An arginine on the target, a YkoP-like domain-containing protein from Vallitalea, met the first helix of a 64-residue minibinder in three ways at once: through packing, a hydrogen bond and a salt bridge. The structures and binding changes described here were all computed, and none was measured experimentally.

Target sequence: MKKLLKKFFTHMNKRYIKTHNLIFIPGSEYNYIYLDIDKYKGKPVTLSDGTSIKKGDMVIEIHVNNDTVDEVPVRKVIKVFYSETLALAKQLKSNDEFKDIKAIFGRTVLAPLTKRLGFDVFEMKSGYMKRFLKIWDNLIKIVFSSTKKDKVKFREPQEVWMSRDAIINKLGEK

Starting binder, the initial running best: HSFFGLPFLSPEAQAFLANAVEEIDAAGGDNEALIDRALEEAREDFPDEYEAIAQIINFLFRGE

Predicted structure:
């Protein structure tokens, strides 16, 4: 039983590593953020500072590490994000392994927060996704018409971007 | 999986926070009455999550 479970976890871990380039930020104190470093596969995007991203450019997709929920006290959230942001800026600035990274990006319902941090916010361009979200919004209105959740306006995820230089200059100094 | 997630907040609290931040930012980010109203709503509607929401709002708009 233990030997079979160990073999199964080893196999799944190998597949995960093979299909993803997930790492923590080197020098990170909290390991709150995973970096998915890969070639960009999406539609071209132009950032507010003029940076152009196209298929094949090296980018980082950022993900929150689900394992940190129990290890980060709520009162330290801002300190954790600041520390992770500073670590990322240092890597972009001085680590040769990160020299080709043009930008970071992700998808989030928290796009207004990222905008305050200097991210560009874009609508998701998928026609199927946009139609699905419209249908979902209508269902939400029907379901929530009689509850206190009527106070809370649901949000679509948006795609958020920040160029290498913007991260170094805006986030790494603070 | 969410890029800029706050997994310690419920989906409802995250939507509230995003909406509040968007509204405050649209008014210029320095409207103390709007910020105070958002904090009061968070305390009333999300009492268990209030401290996290307040820390984030104060950081984004008051430099704390």
């Amino acid at each position: 039983m233990k030997k079979l479970l160990k073999k199964f976890f080893t196999h799944m871990n190998k597949r995960y590593i093979k299909t993803h380039n997930l790492i923590f930020i080197p020098g990170s104190e909290y390991n709150y953020i995973y970096l998915d470093i890969d070639k960009y596969k999406g539609k071209p995007v132009t950032l507010s500072d003029g940076t152009s991203i196209k298929k094949g450019d090296m980018v980082i997709e950022i993900h929150v590490n689900n394992d940190t929920v129990d290890e980060v006290p709520v009162r330290k959230v801002i300190k954790v994000f600041y520390s992770e942001t500073l670590a990322l800026a240092k890597q972009l600035k001085s680590n040769d392994e990160f020299k080709d990274i043009k930008a970071i990006f992700g998808r989030t319902v928290l796009a207004p927060l990222t905008k305050r941090l200097g991210f560009d916010v874009f609508e998701m361009k998928s026609g199927y996704m946009k139609r699905f979200l419209k249908i979902w919004d209508n269902l939400i209105k029907i379901v929530f018409s009689s509850t206190k959740k009527d106070k809370v306006k649901f949000r679509e995820p948006q795609e958020v971007w920040m160029s290498r230089d913007a991260i170094i200059n805006k986030l790494g100094e603070k | 999986h969410s890029f800029f997630g706050l997994p310690f907040l419920s989906p409802e609290a995250q939507a509230f926070l995003a909406n509040a931040v968007e509204e405050i930012d649209a008014a210029g980010g320095d409207n103390e009455a709007l910020i105070d109203r958002a904090l009061e709503e968070a305390r009333e509607d999300f009492p268990d999550e209030y401290e996290a929401i307040a820390q984030i709002i104060n950081f984004l708009f008051r430099g704390e």

The first mutant was A18L/F59M. Binder Ala18 lay against that arginine, Arg155, and target Leu110 and Pro112, while binder Phe59 covered target Ile78. The result was a large predicted loss, with no reliable placement of the binder. Leucine may have crowded a space sized for a methyl group, though Met59 could also be responsible.

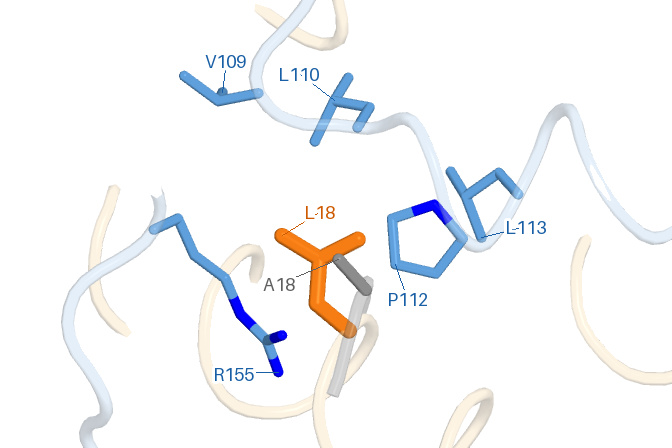
A18L near target Leu110, Pro112 and Arg155, with the old side chain gray, the new one orange and target residues blue. Throughout, dashed lines are the polar contacts of just the one model drawn; only those that persist from model to model count as bonds in the text.

P7W/L17T changed a loop proline resting on target Val64 and Val69, and a first-helix leucine on target Leu113. It was predicted to weaken binding greatly. Trp7 kept only Val69, Thr17 scarcely reached Leu113, and binder Asn19 lost its hydrogen bond to the target Lys153 backbone. Threonine was probably too short and polar to replace leucine's packing.

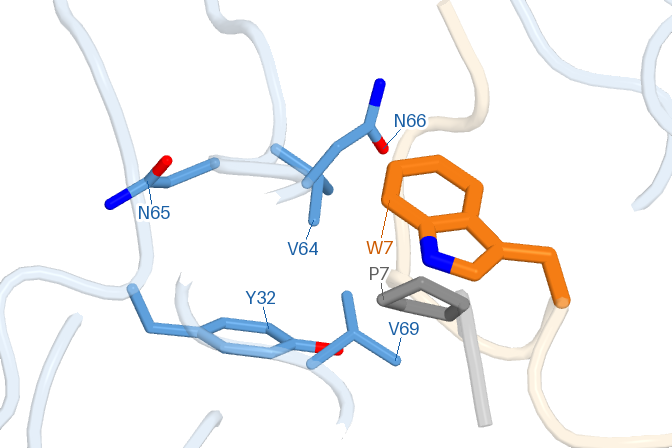
P7W beside target Val64, Asn66 and Val69.

In Q14I/F59W, the original side chains touched target Leu110 and Ile78, respectively. The pair was predicted to destabilize the complex severely. No dependable binding mode emerged, so the contacts could not explain why.

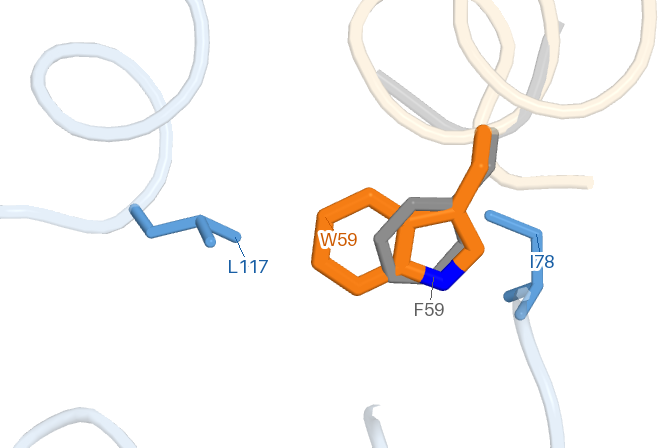
F59W overlaid on the earlier pose, near target Ile78 and Leu117.

L6F/E22R replaced a loop leucine on target Leu110 and a glutamate that lay against target Pro112 and paired with Arg155. A large predicted loss followed, leaving the binder's position uncertain. Turning a salt bridge into two facing positive charges is a plausible cause.

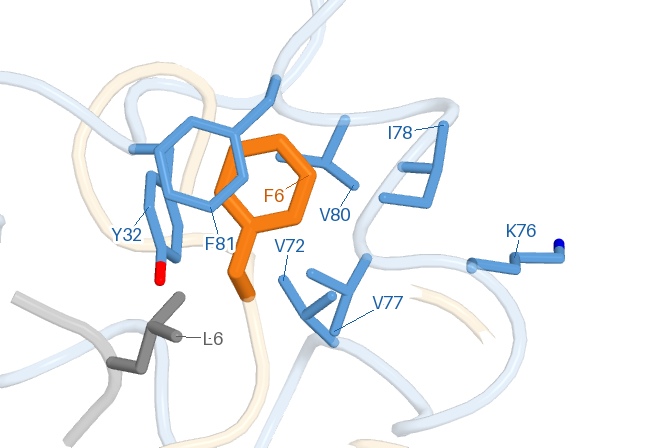
L6F overlaid on the earlier pose, near target Val77, Ile78 and Phe81.

E22D/D45E kept both charges, shortening the partner of target Arg155 and lengthening the second-helix aspartate paired with target Lys151. This was predicted to weaken binding. Asp22 retained its contacts, whereas Glu45 lost its bridge and only grazed target Lys149. Binder Phe3 also slipped off target Ile62 and Phe119, so maintaining the Arg155 bridge with a shorter acid may have shifted the binder.

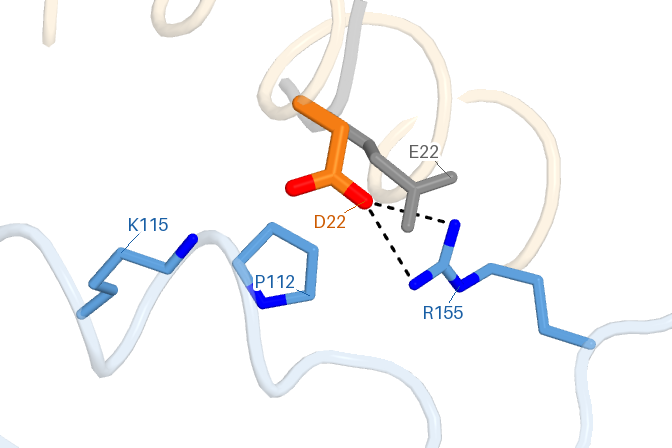
E22D with target Pro112, Lys115 and Arg155.

F3Y/Q14R altered the glutamine on target Leu110 and binder Phe3, which nestled among target residues including Ile62, Phe105, Phe119 and Val160 and shared a backbone hydrogen bond with Arg107. The predicted loss was large, and no credible arrangement was found. Burying a hydroxyl, or placing a charge against leucine, could each have been costly.

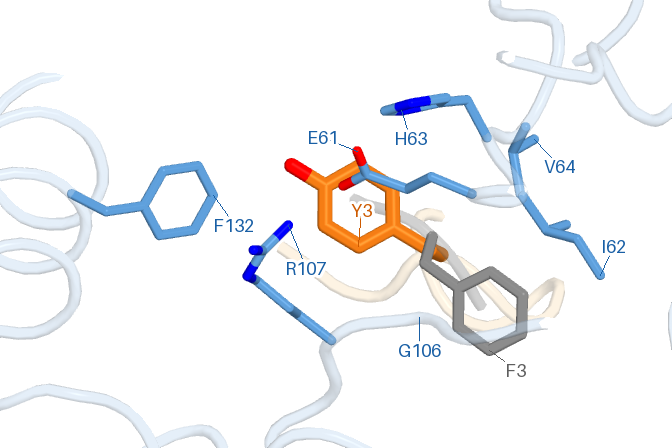
F3Y near target Ile62, Val64 and Arg107.

F8L/N19L removed a loop ring from target Val77 and an amide hydrogen-bonded to target Arg155 and the Lys153 backbone. Binding was predicted to weaken sharply, and the new interface was ill defined. A leucine side chain cannot form those hydrogen bonds and offers less surface than phenylalanine, so both substitutions may have contributed.

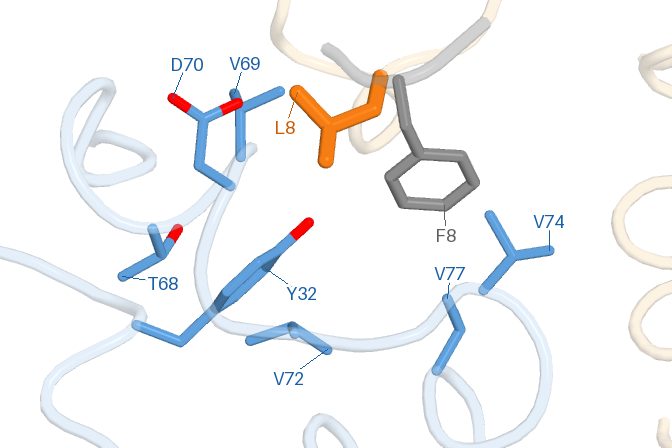
F8L overlaid on the earlier pose, near target Val69, Val74 and Val77.

F3L/Q14L put leucine in place of both the enclosed Phe3 ring and the glutamine on target Leu110. This brought a large predicted loss. Without a trustworthy model of the complex, the cause remained unclear.

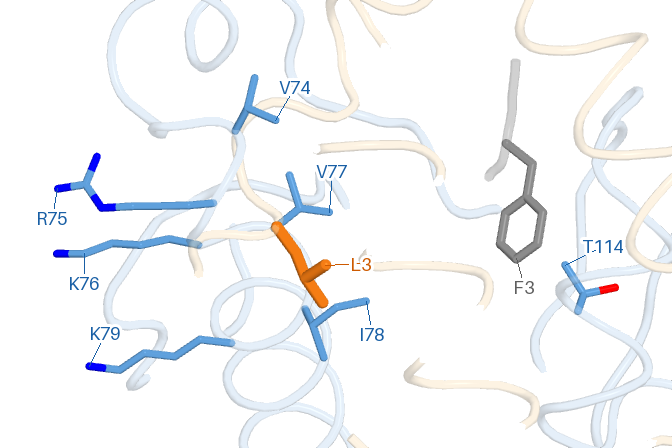
F3L overlaid on the earlier pose, near target Val74, Val77 and Ile78.

L6Y/F16L exchanged the loop leucine on target Leu110 and a phenylalanine that just brushed target Val152. It was predicted to destabilize the complex markedly. Tyr6 left Leu110 and only skimmed target Ile140, while binder Phe3 lost some packing and Asn19 its bond to target Lys153. The larger, more polar tyrosine may have displaced the loop.

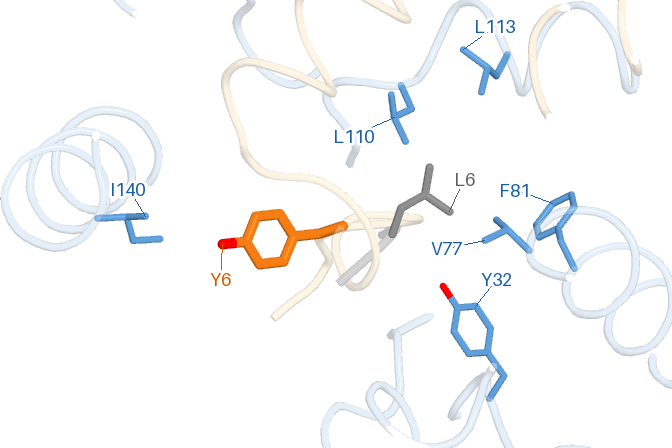
L6Y among target Phe81, Leu110 and Ile140.

D45N/Q55A neutralized the partner of target Lys151 and trimmed a third-helix glutamine that lay along target Arg75 and bonded to its backbone. Predicted binding was essentially unchanged, and the starting design remained the running best. Both new residues made only glancing contact, and binder Asn19 lost its bond to target Lys153. These polar links apparently added little, perhaps because water competes for them.

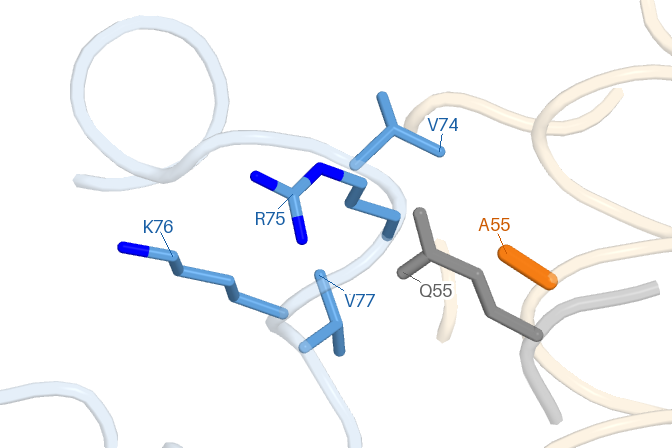
Q55A beside target Val74 and Arg75.

F3I/P7G changed two loop residues, the ring enclosed by target Ile62 and its neighbours and the proline on target Val64 and Val69. It gave a predicted gain and became the running best. Ile3 now lay against target Arg107, Leu133 and Pro157, without the backbone hydrogen bond, and Gly7 made little contact. Binder Phe4 left target Phe81 and picked up Ile62, Val64 and Gly106. Glycine's flexibility may have let Phe4 take over part of the vacated site, though neither substitution was tested alone.

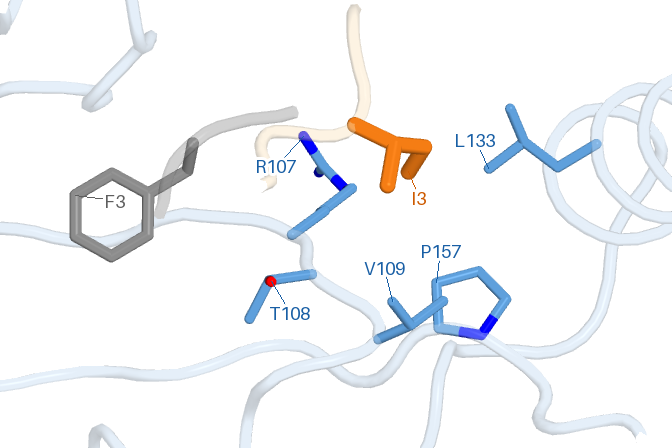
F3I near target Arg107, Leu133 and Pro157, with the old binder overlaid on the new pose.

On that background, I3M/E12L replaced the new isoleucine and a glutamate then resting on target Val152. The outcome was a predicted loss. Met3 kept target Arg107 and Pro157 but not Leu133, while Leu12 touched target Lys148 and Val152. Flexible methionine may have seated the loop less firmly, but contacts were also gained elsewhere, so the explanation is incomplete.

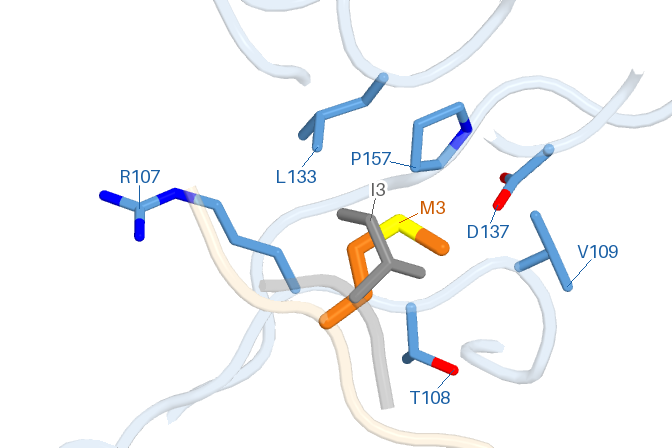
I3M with target Arg107, Leu133 and Pro157.

H1A/A15F changed two residues that hardly met the target, binder His1 near target Tyr16 and binder Ala15 near target Lys153 and Arg155. This mutant was predicted to strengthen binding and was carried forward as the running best. Phe15 reached target Val109, Trp136, Ile140, Val152, Phe154 and Arg155, whereas Ala1 stayed peripheral. Binder Pro11 and Glu12 gained target Leu5 and Phe144, respectively, and Asn19 recovered its bond to target Lys153. Filling a largely hydrophobic pocket with a ring is the likeliest explanation, although a contribution from Ala1 cannot be excluded.

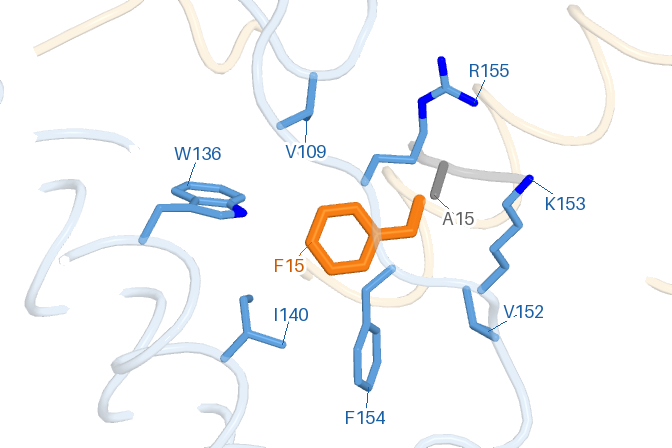
A15F among target Val109, Trp136, Ile140 and Phe154.

F15H/A18E put polar side chains in place of that ring and the alanine against target Leu110, Pro112 and Arg155. The predicted loss was large, with no well-defined complex. Histidine probably suited the greasy pocket poorly, and glutamate, like leucine earlier, may have been too big for position 18.

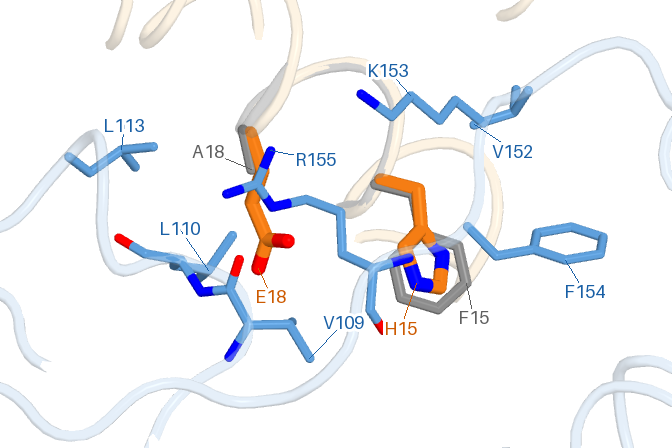
F15H/A18E overlaid on the earlier pose, near target Leu110, Phe154 and Arg155.

In F8M/L17Y, the original phenylalanine spanned target Val69 and Val77, and the leucine met target Leu113. The substitutions were predicted to weaken binding substantially, and their contacts could not be assigned. Together with the earlier mutants at these positions, this suggests that both nonpolar patches are sensitive to side-chain shape.

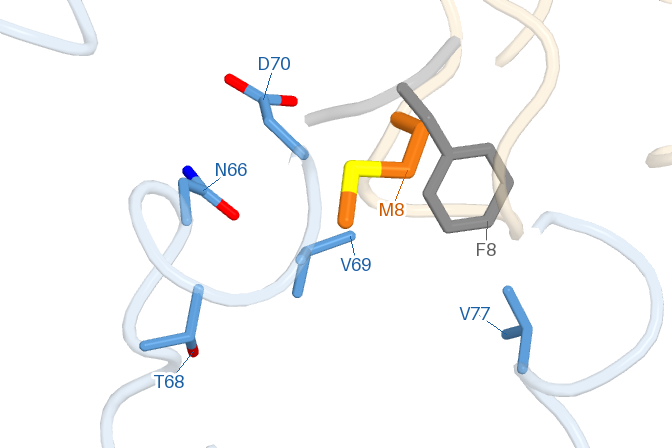
F8M overlaid on the earlier pose, near target Val69 and Val77.

G7D/F15E introduced acids at the glycine bordering target Lys6 and Asn66 and at the ring against target Trp136 and Ile140. It was predicted to destabilize the complex greatly, and the binder found no convincing position. Burying a carboxylate in the hydrophobic pocket was probably costly, and aspartate may also have restricted the loop.

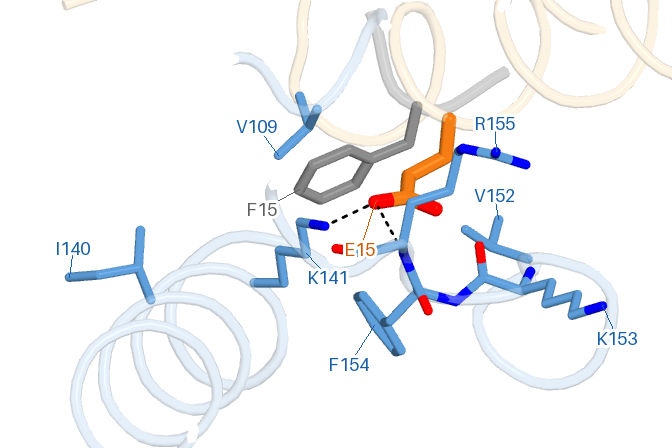
F15E near target Val109, Ile140 and Phe154.

The best design overall was H1A/F3I/P7G/A15F, a large predicted gain over the start, with a confidently modelled interface.

Final sequence: ASIFGLGFLSPEAQFFLANAVEEIDAAGGDNEALIDRALEEAREDFPDEYEAIAQIINFLFRGE

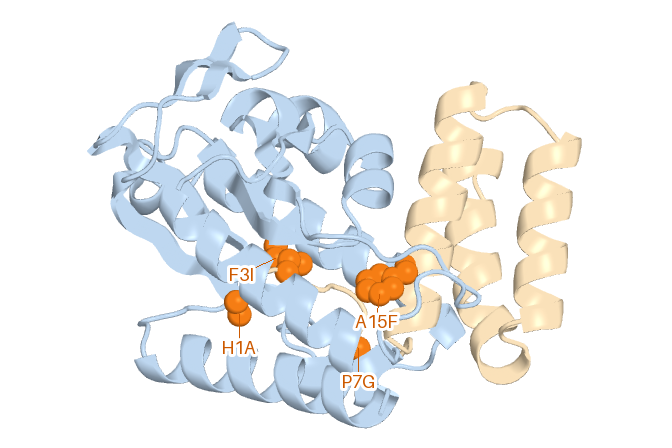
The final complex, with the target pale blue, the binder pale orange and side chains that differ from the start as orange spheres.

Against this target, the predictions favored a hydrophobic helix face with polar partners for the arginines. On the binder, that meant a nonpolar ring at 15 in the pocket by target Trp136, a small alanine at 18, and aliphatic Leu17 and Val21 over target Leu113. Binder Asn19 and Glu22 engaged target Arg155, and Gln14 lay on target Leu110. Binder Asp25, Leu60 and Phe61, never varied, met target Arg116, while Phe59 covered target Ile78. In the loop, the predictions preferred isoleucine at 3 together with glycine at 7, keeping Leu6 and Phe8 on their nonpolar patches. The polar contacts at 45 and 55 looked dispensable.

Because substitutions always came in pairs, what to avoid is an inference: polarity or charge at 15, bulk at 18, a positive charge at 22, aromatic rings at 6, and loss of the amide at 19.